# Mutating a minibinder against a lactonase family beta-propeller

The starting design was a 66-residue minibinder against a beta-propeller fold lactonase family protein from Micromonosporaceae. All structures and outcomes described here came from computational prediction, not from measurement in an assay.

Target sequence, possibly a single domain of the protein: MLYVANRGADTIAVFELTPALRRIAEVPCGGAWPRDLAIANNRIHAANQNSDTVVTFTTGRTPTPTGEVLHTGSPTCVLP

Starting binder: GSETWNVGSRDGTVELSYDDPNAPGIRAVAPNLTEEQIRRVMDALIDYARERGIPASQVRLRVERN

In silico complex, binder last:
């Protein structure tokens, strides 16, 4: 699968690569201004610049919000 | 790791940036694309972007290799 962040429309589009390159889904990014995506551990993480969040989705043909939201501007509390 | 492939349209002298985060843009991520697939994907992303009023200079593709 090819996952596409549309910064402006604020969506995640999914393209099928085989047998042909075809858009099969487009879902809201869960925030505003998705500037990047990360794919890890069978999850999609959308970095939404204007909501200062990372929103997590399932992978596959129709990404679905998992409910996990990380605030990217939050200070890190790291204890020794 | 991951690899990032930037697509920019260099049709004239005004094309200066591939990644202006303050303008509408396209960021795509795909696993383990071949060189042939990367070319086909880049062309399709440029078409997708143009249909939505986004210039080719604002399209980037990252290929993850793990």
């Amino acid at each position: 699968m090819l996952y596409v962040a549309n910064r402006g429309a604020d969506t995640i589009a999914v393209f099928e690569l085989t047998p042909a390159l075809r858009r099969i889904a487009e879902v809201p990014c869960g925030g505003a201004w998705p500037r990047d995506l990360a794919i890890a551990n069978n999850r999609i993480h959308a970095a939404n610049q204007n909501s200062d969040t990372v929103v997590t989705f399932t992978t596959g043909r129709t990404p679905t919000p998992t409910g996990e939201v990380l605030h990217t501007g939050s200070p890190t509390c790291v204890l020794p | 790791g991951s690899e990032t492939w930037n697509v920019g349209s260099r049709d004239g002298t005004v094309e200066l940036s591939y990644d202006d985060p303050n303008a509408p843009g396209i960021r795509a991520v795909a696993p383990n694309l071949t060189e042939e697939q990367i070319r086909r994907v880049m062309d399709a992303l440029i078409d997708y972007a143009r249909e939505r009023g986004i210039p080719a200079s604002q399209v980037r593709l990252r290929v993850e290799r793990n």

The binder's first strand lay alongside a target strand, with binder G25, R27 and V29 forming backbone hydrogen bonds to target R7, A5 and Y3. The preceding loop met target R7 and W33. From the binder's helix, V41, A44 and L45 covered a nonpolar patch made of target L2, V4 and L21, while binder Y48 reached target N6, F15 and E26. On the second strand, binder R62 formed a salt bridge with target D36.

Each variant was made from, and compared with, the best design so far, called the parent sequence. All mutations were in the binder.

1. N22D with Y48E was predicted to be severely damaging. In the parent, loop residue N22 only grazed target W33 and Q49, whereas Y48 hydrogen-bonded to target N6 and E26 and rested against F15. The variant could not be placed reliably on the target. Glutamate at 48 removed an aromatic ring and would bring negative charge near target E26, a plausible cause, although the two mutations were not separated.

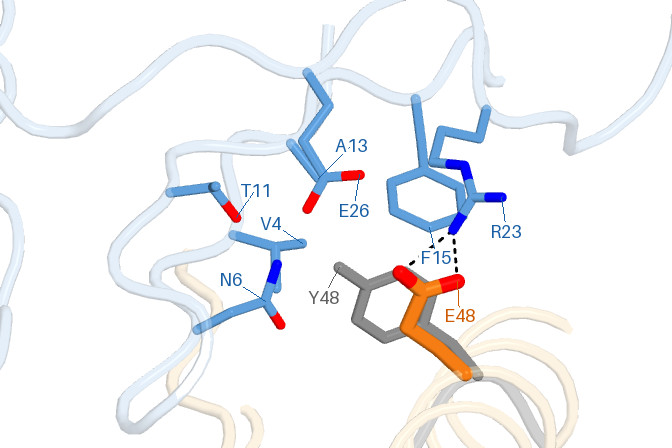
Binder mutation Y48E is shown with the old side chain in gray, the new one in orange, and target residues including N6, F15 and E26 in blue. Here and below, any dashes link polar atoms that lie close in one sampled model; the discussion ignores those that don't recur across predictions.

2. Combining L33A and R52D gave much lower predicted affinity. Binder L33 had brushed target L17, and binder R52 had sat near the similarly charged target R23. Reversing that charge might seem helpful, but no dependable binding arrangement emerged. Aspartate is a poor helix former and target E26 was also nearby; alternatively, shortening L33 may have loosened the binder's fold.

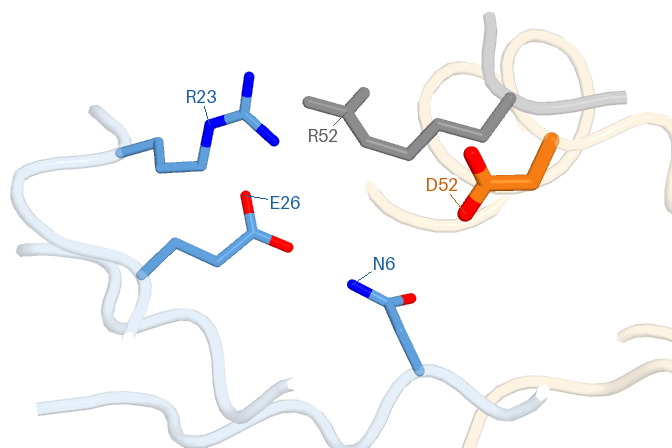
Binder mutation R52D is shown with target N6, R23 and E26.

3. A28I and V29A together were predicted to weaken binding greatly. Both lay in the pairing strand, where A28 touched target V4, and V29 bonded to the backbone of target Y3 while nestling against L37 and I39. The variant's position was uncertain. Isoleucine may have crowded a small space, while alanine would have given up nonpolar contact next door.

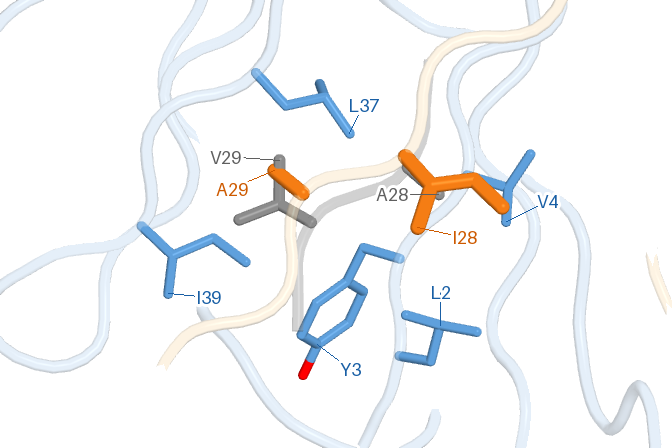
Binder mutations A28I and V29A appear beside target Y3, V4, L37 and I39.

4. The variant carrying G25E and I26Q had far lower predicted affinity. G25 had paired with the backbone of target R7, and I26 had leaned on target N6. No reliable complex was obtained. Glycine fits spaces and backbone angles that other residues cannot, so adding a side chain may have disturbed the pairing, as might making its neighbor polar.

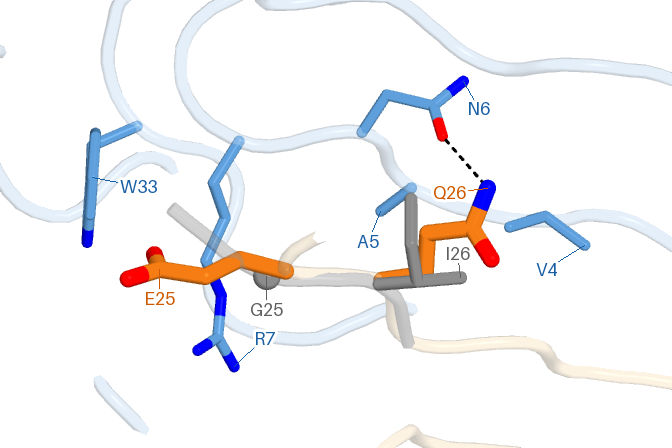
Binder mutations G25E and I26Q are drawn near target N6, R7 and W33.

5. R27P plus Q58E was predicted to be highly damaging. R27 had made a backbone hydrogen bond with target A5 and lain against D36, while Q58 scarcely reached target R7. The variant found no convincing placement. Proline lacks the amide hydrogen used in strand pairing and tends to distort strands, making R27P the likelier cause.

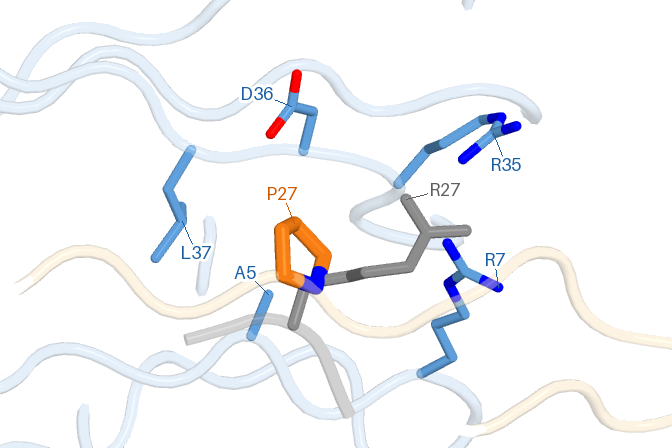
Binder mutation R27P is shown among target A5, R7, D36 and L37.

6. With A30Q and E64K, predicted affinity fell sharply. A30 had fitted against target L2, and E64 had only skimmed target I39. Glutamine may have been too large or polar for the alanine's site, but without a trustworthy model of the complex, neither mutation could be singled out.

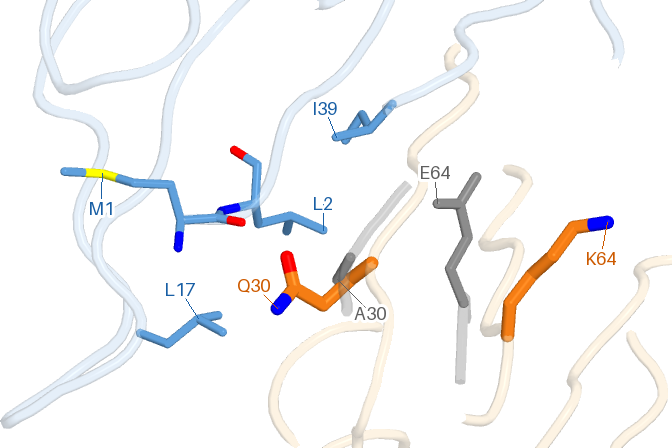
Binder mutations A30Q and E64K appear with target M1, L2, L17 and I39.

7. I54F paired with L61N was predicted to weaken binding substantially. I54 and L61 had made marginal contact with target N6 and L2, respectively, so the contacts did not explain why the variant lacked a clear binding position. The binder's own packing may have suffered. The starting design remained the parent sequence.

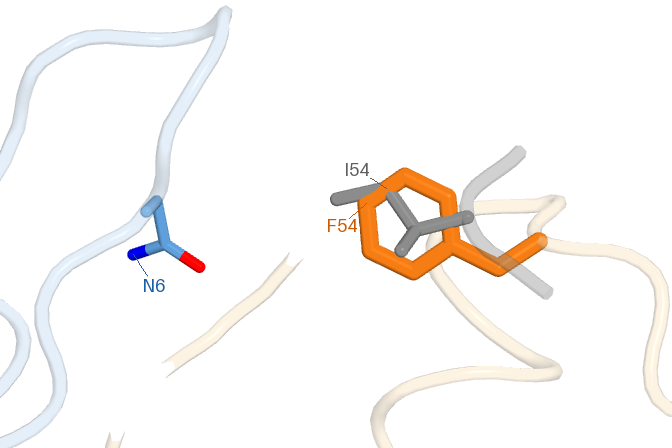
Binder mutation I54F is drawn beside target N6.

8. A23K with P31K was predicted to be advantageous. Position 23 kept its hydrogen bond to target R7, which used the binder's backbone. At the end of the pairing strand, P31 had hardly touched target M1, whereas K31 lay against target I39. Lysine's long hydrocarbon stem can cover a nonpolar side chain, and removing proline may have eased the strand, though neither mutation was tested alone. Both entered the parent sequence.

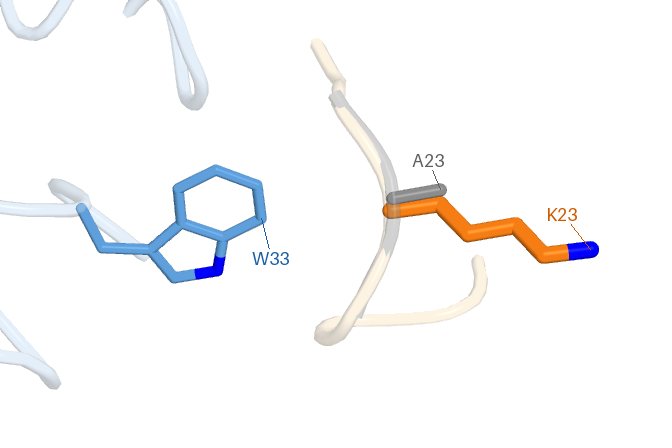
Binder mutation A23K is shown next to target W33.

9. Adding S9N and A44L made predicted affinity much lower. S9 had no consistent target contact, while A44 sat against target L21. The variant could not be positioned with confidence. Leucine suits a nonpolar patch chemically, but it may have been too bulky where the helix approached the target closely. The pair was not kept.

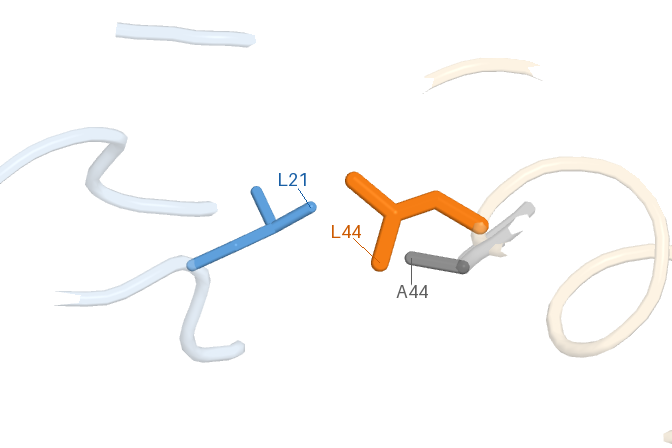
Binder mutation A44L appears near target L21, with the variant overlaid on the parent's pose.

10. G8L and E64Q together were predicted to strengthen binding. G8 had lacked a steady partner, but L8 made backbone hydrogen bonds with target T76 and C77 and touched C77 and L79. Q64 turned a glancing contact with target I39 into packing and a hydrogen bond to its backbone. These gains apparently outweighed the loss of a hydrogen bond between binder P21 and target R7. Either mutation could have contributed, and both were carried forward.

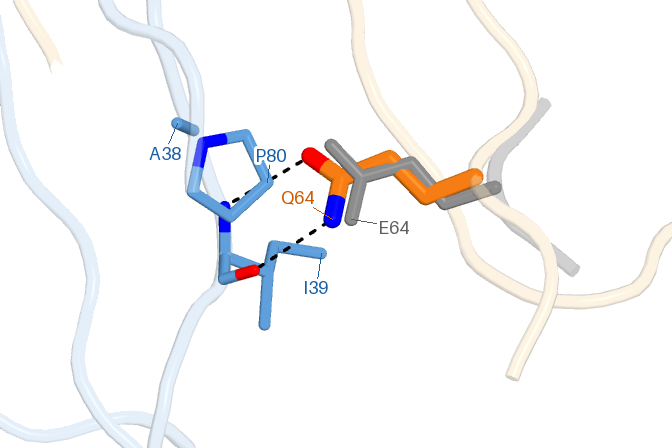
Binder mutation E64Q is drawn with target A38, I39 and P80.

11. V7W combined with Y48G was predicted to be strongly damaging. V7 had touched target P75, while Y48 had bonded to target N6 and E26 and contacted A13, F15 and R23. Neither replacement held a steady contact. Binder I26 also lost target N6, and binder L45 lost target L2, suggesting that the disturbance spread beyond the space left by the ring.

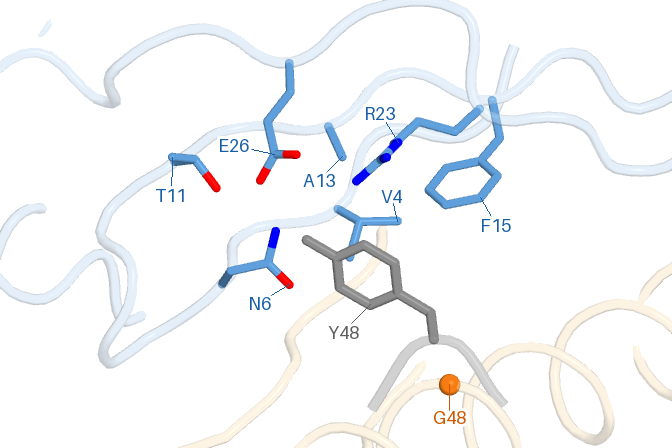
Binder mutation Y48G is shown facing target N6, A13, F15, R23 and E26.

12. For E15H with R62P, predicted affinity was far lower. Two salt bridges disappeared, from binder E15 to target R35 and from binder R62 to target D36, along with R62's hydrogen bond to the backbone of target L37. The binder shifted, and its Q64 let go of target I39. Lost charge pairing and a proline in the second strand could each have contributed.

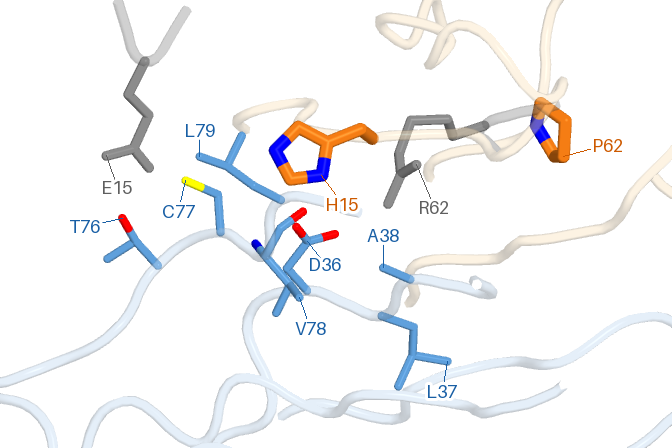
Binder mutations R62P and E15H appear with target D36, L37, A38 and T76 through L79.

13. K23L and Y48R were predicted to weaken binding markedly. L23 preserved the backbone hydrogen bond to target R7. Of the tyrosine's partners, R48 kept only target F15, and the contacts of binder I26 with target N6 and binder L45 with target L2 vanished again. This pointed toward position 48, where flexible arginine seemed a poor substitute for a rigid ring, despite a charge complementary to target E26.

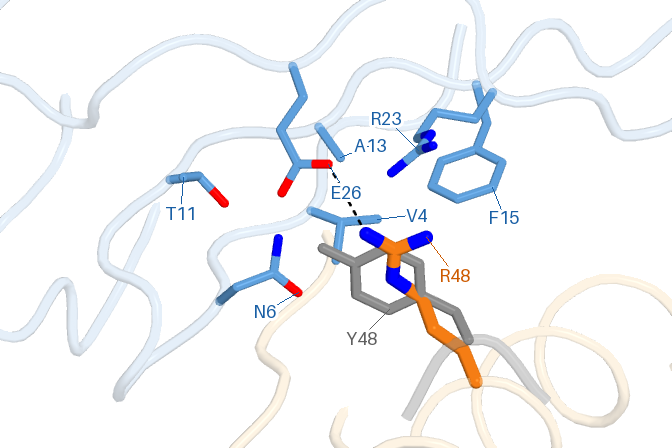
Binder mutation Y48R is drawn among target N6, F15, R23 and E26.

14. The D20R and A28F variant showed a large drop in predicted affinity. The backbone of D20 had bonded to target R7, and A28 had abutted target V4. No reliable placement was found. As with isoleucine in variant 3, a larger residue at 28 may not have fitted, though arginine at 20 could also have been repelled by target R7.

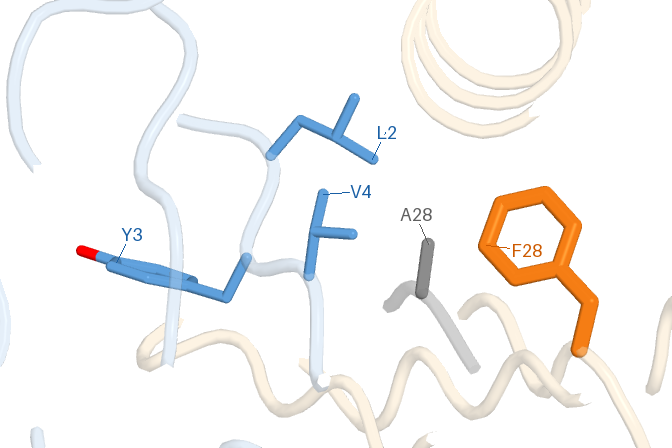
Binder mutation A28F is shown by target L2, Y3 and V4, with the variant superimposed on the parent's pose.

15. P21I alongside G25I was predicted to be very damaging. P21 had hydrogen-bonded through its backbone to target W33 and touched R35, while G25 paired with target R7. The variant's binding mode was unresolved. Proline and glycine may have shaped the turn into the strand in a way isoleucine could not, consistent with the loss of glycine in variant 4.

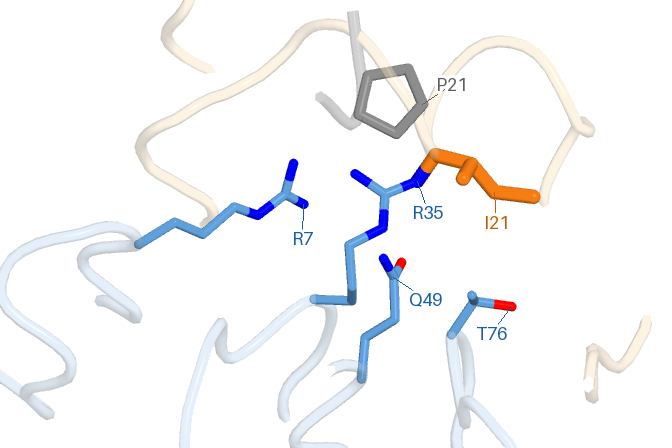
Binder mutation P21I appears with target R7, R35, Q49 and T76.

16. S9N with K23R gave higher predicted affinity. N9, like serine, had no steady target contact, and binder R23 kept the same backbone hydrogen bond to target R7, so these contacts did not explain the gain. The presence of S9N here did suggest that A44L had been the main problem in variant 9. Both S9N and K23R joined the parent sequence.

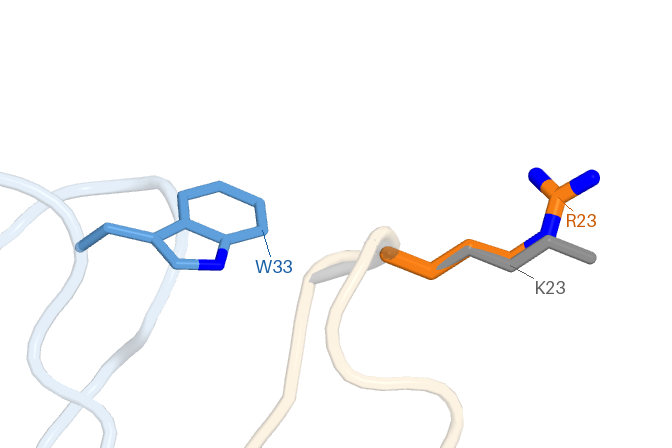
Binder mutation K23R is drawn next to target W33.

17. A28F plus Y48W was predicted to weaken binding severely. A28 had adjoined target V4, and Y48 had contacted target A13, F15 and R23 while bonding to N6 and E26. No dependable complex resulted. Tryptophan is aromatic but larger than tyrosine and lacks its hydroxyl. However, A28F had already appeared in a damaging pair, so tryptophan's own effect remained unknown. The parent sequence was retained.

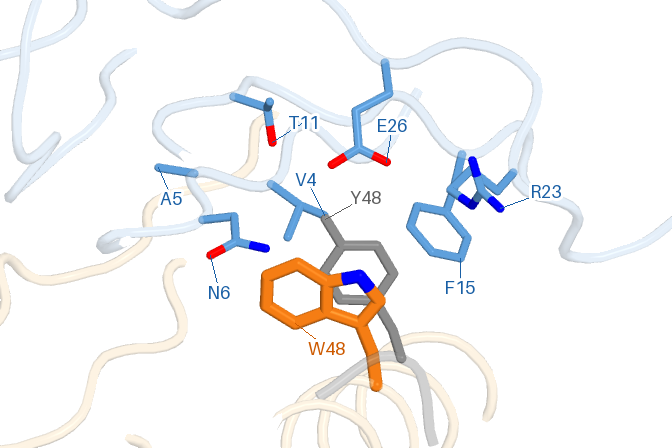
Binder mutation Y48W is shown near target N6, F15, R23 and E26, with the variant laid over the parent's pose.

The best design overall was variant 16, which differed from the start by G8L, S9N, A23R, P31K and E64Q. Its predicted affinity was far higher than that of the starting design. Its interface was modelled with confidence, retained the original strand pairing, and included salt bridges from binder D19 to target R7 and from binder R27 to target D36.

Final binder: GSETWNVLNRDGTVELSYDDPNRPGIRAVAKNLTEEQIRRVMDALIDYARERGIPASQVRLRVQRN

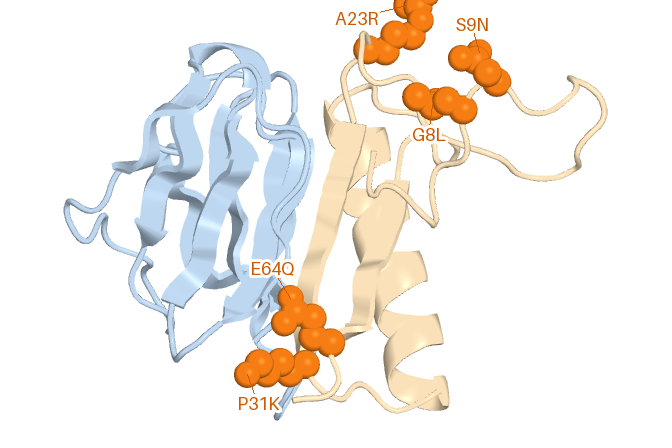
The whole final complex is shown with the target in pale blue, the binder in pale orange, and side chains that differ from the start as orange spheres.

For this target, the predictions favored a binder strand at positions 25 to 30 paired with target Y3 to R7, with glycine at 25, small alanines at 28 and 30, nonpolar side chains at 26 and 29, and arginine at 27. On the helix, they favored V41, a compact A44 and L45 over the target's nonpolar patch, plus tyrosine at 48, offering a ring to target F15 and hydrogen bonds to N6 and E26. Binder R62 complemented target D36. The gains came around the edges of this core, in variants that included leucine at 8, a basic residue at 23, and lysine at 31 and glutamine at 64 against target I39.

The predictions disfavored proline within either strand, added bulk at binder positions 25, 28, 30 and 44, replacement of Y48, and removal of salt bridges. Because every variant changed two residues, each of these single-position preferences remained an inference.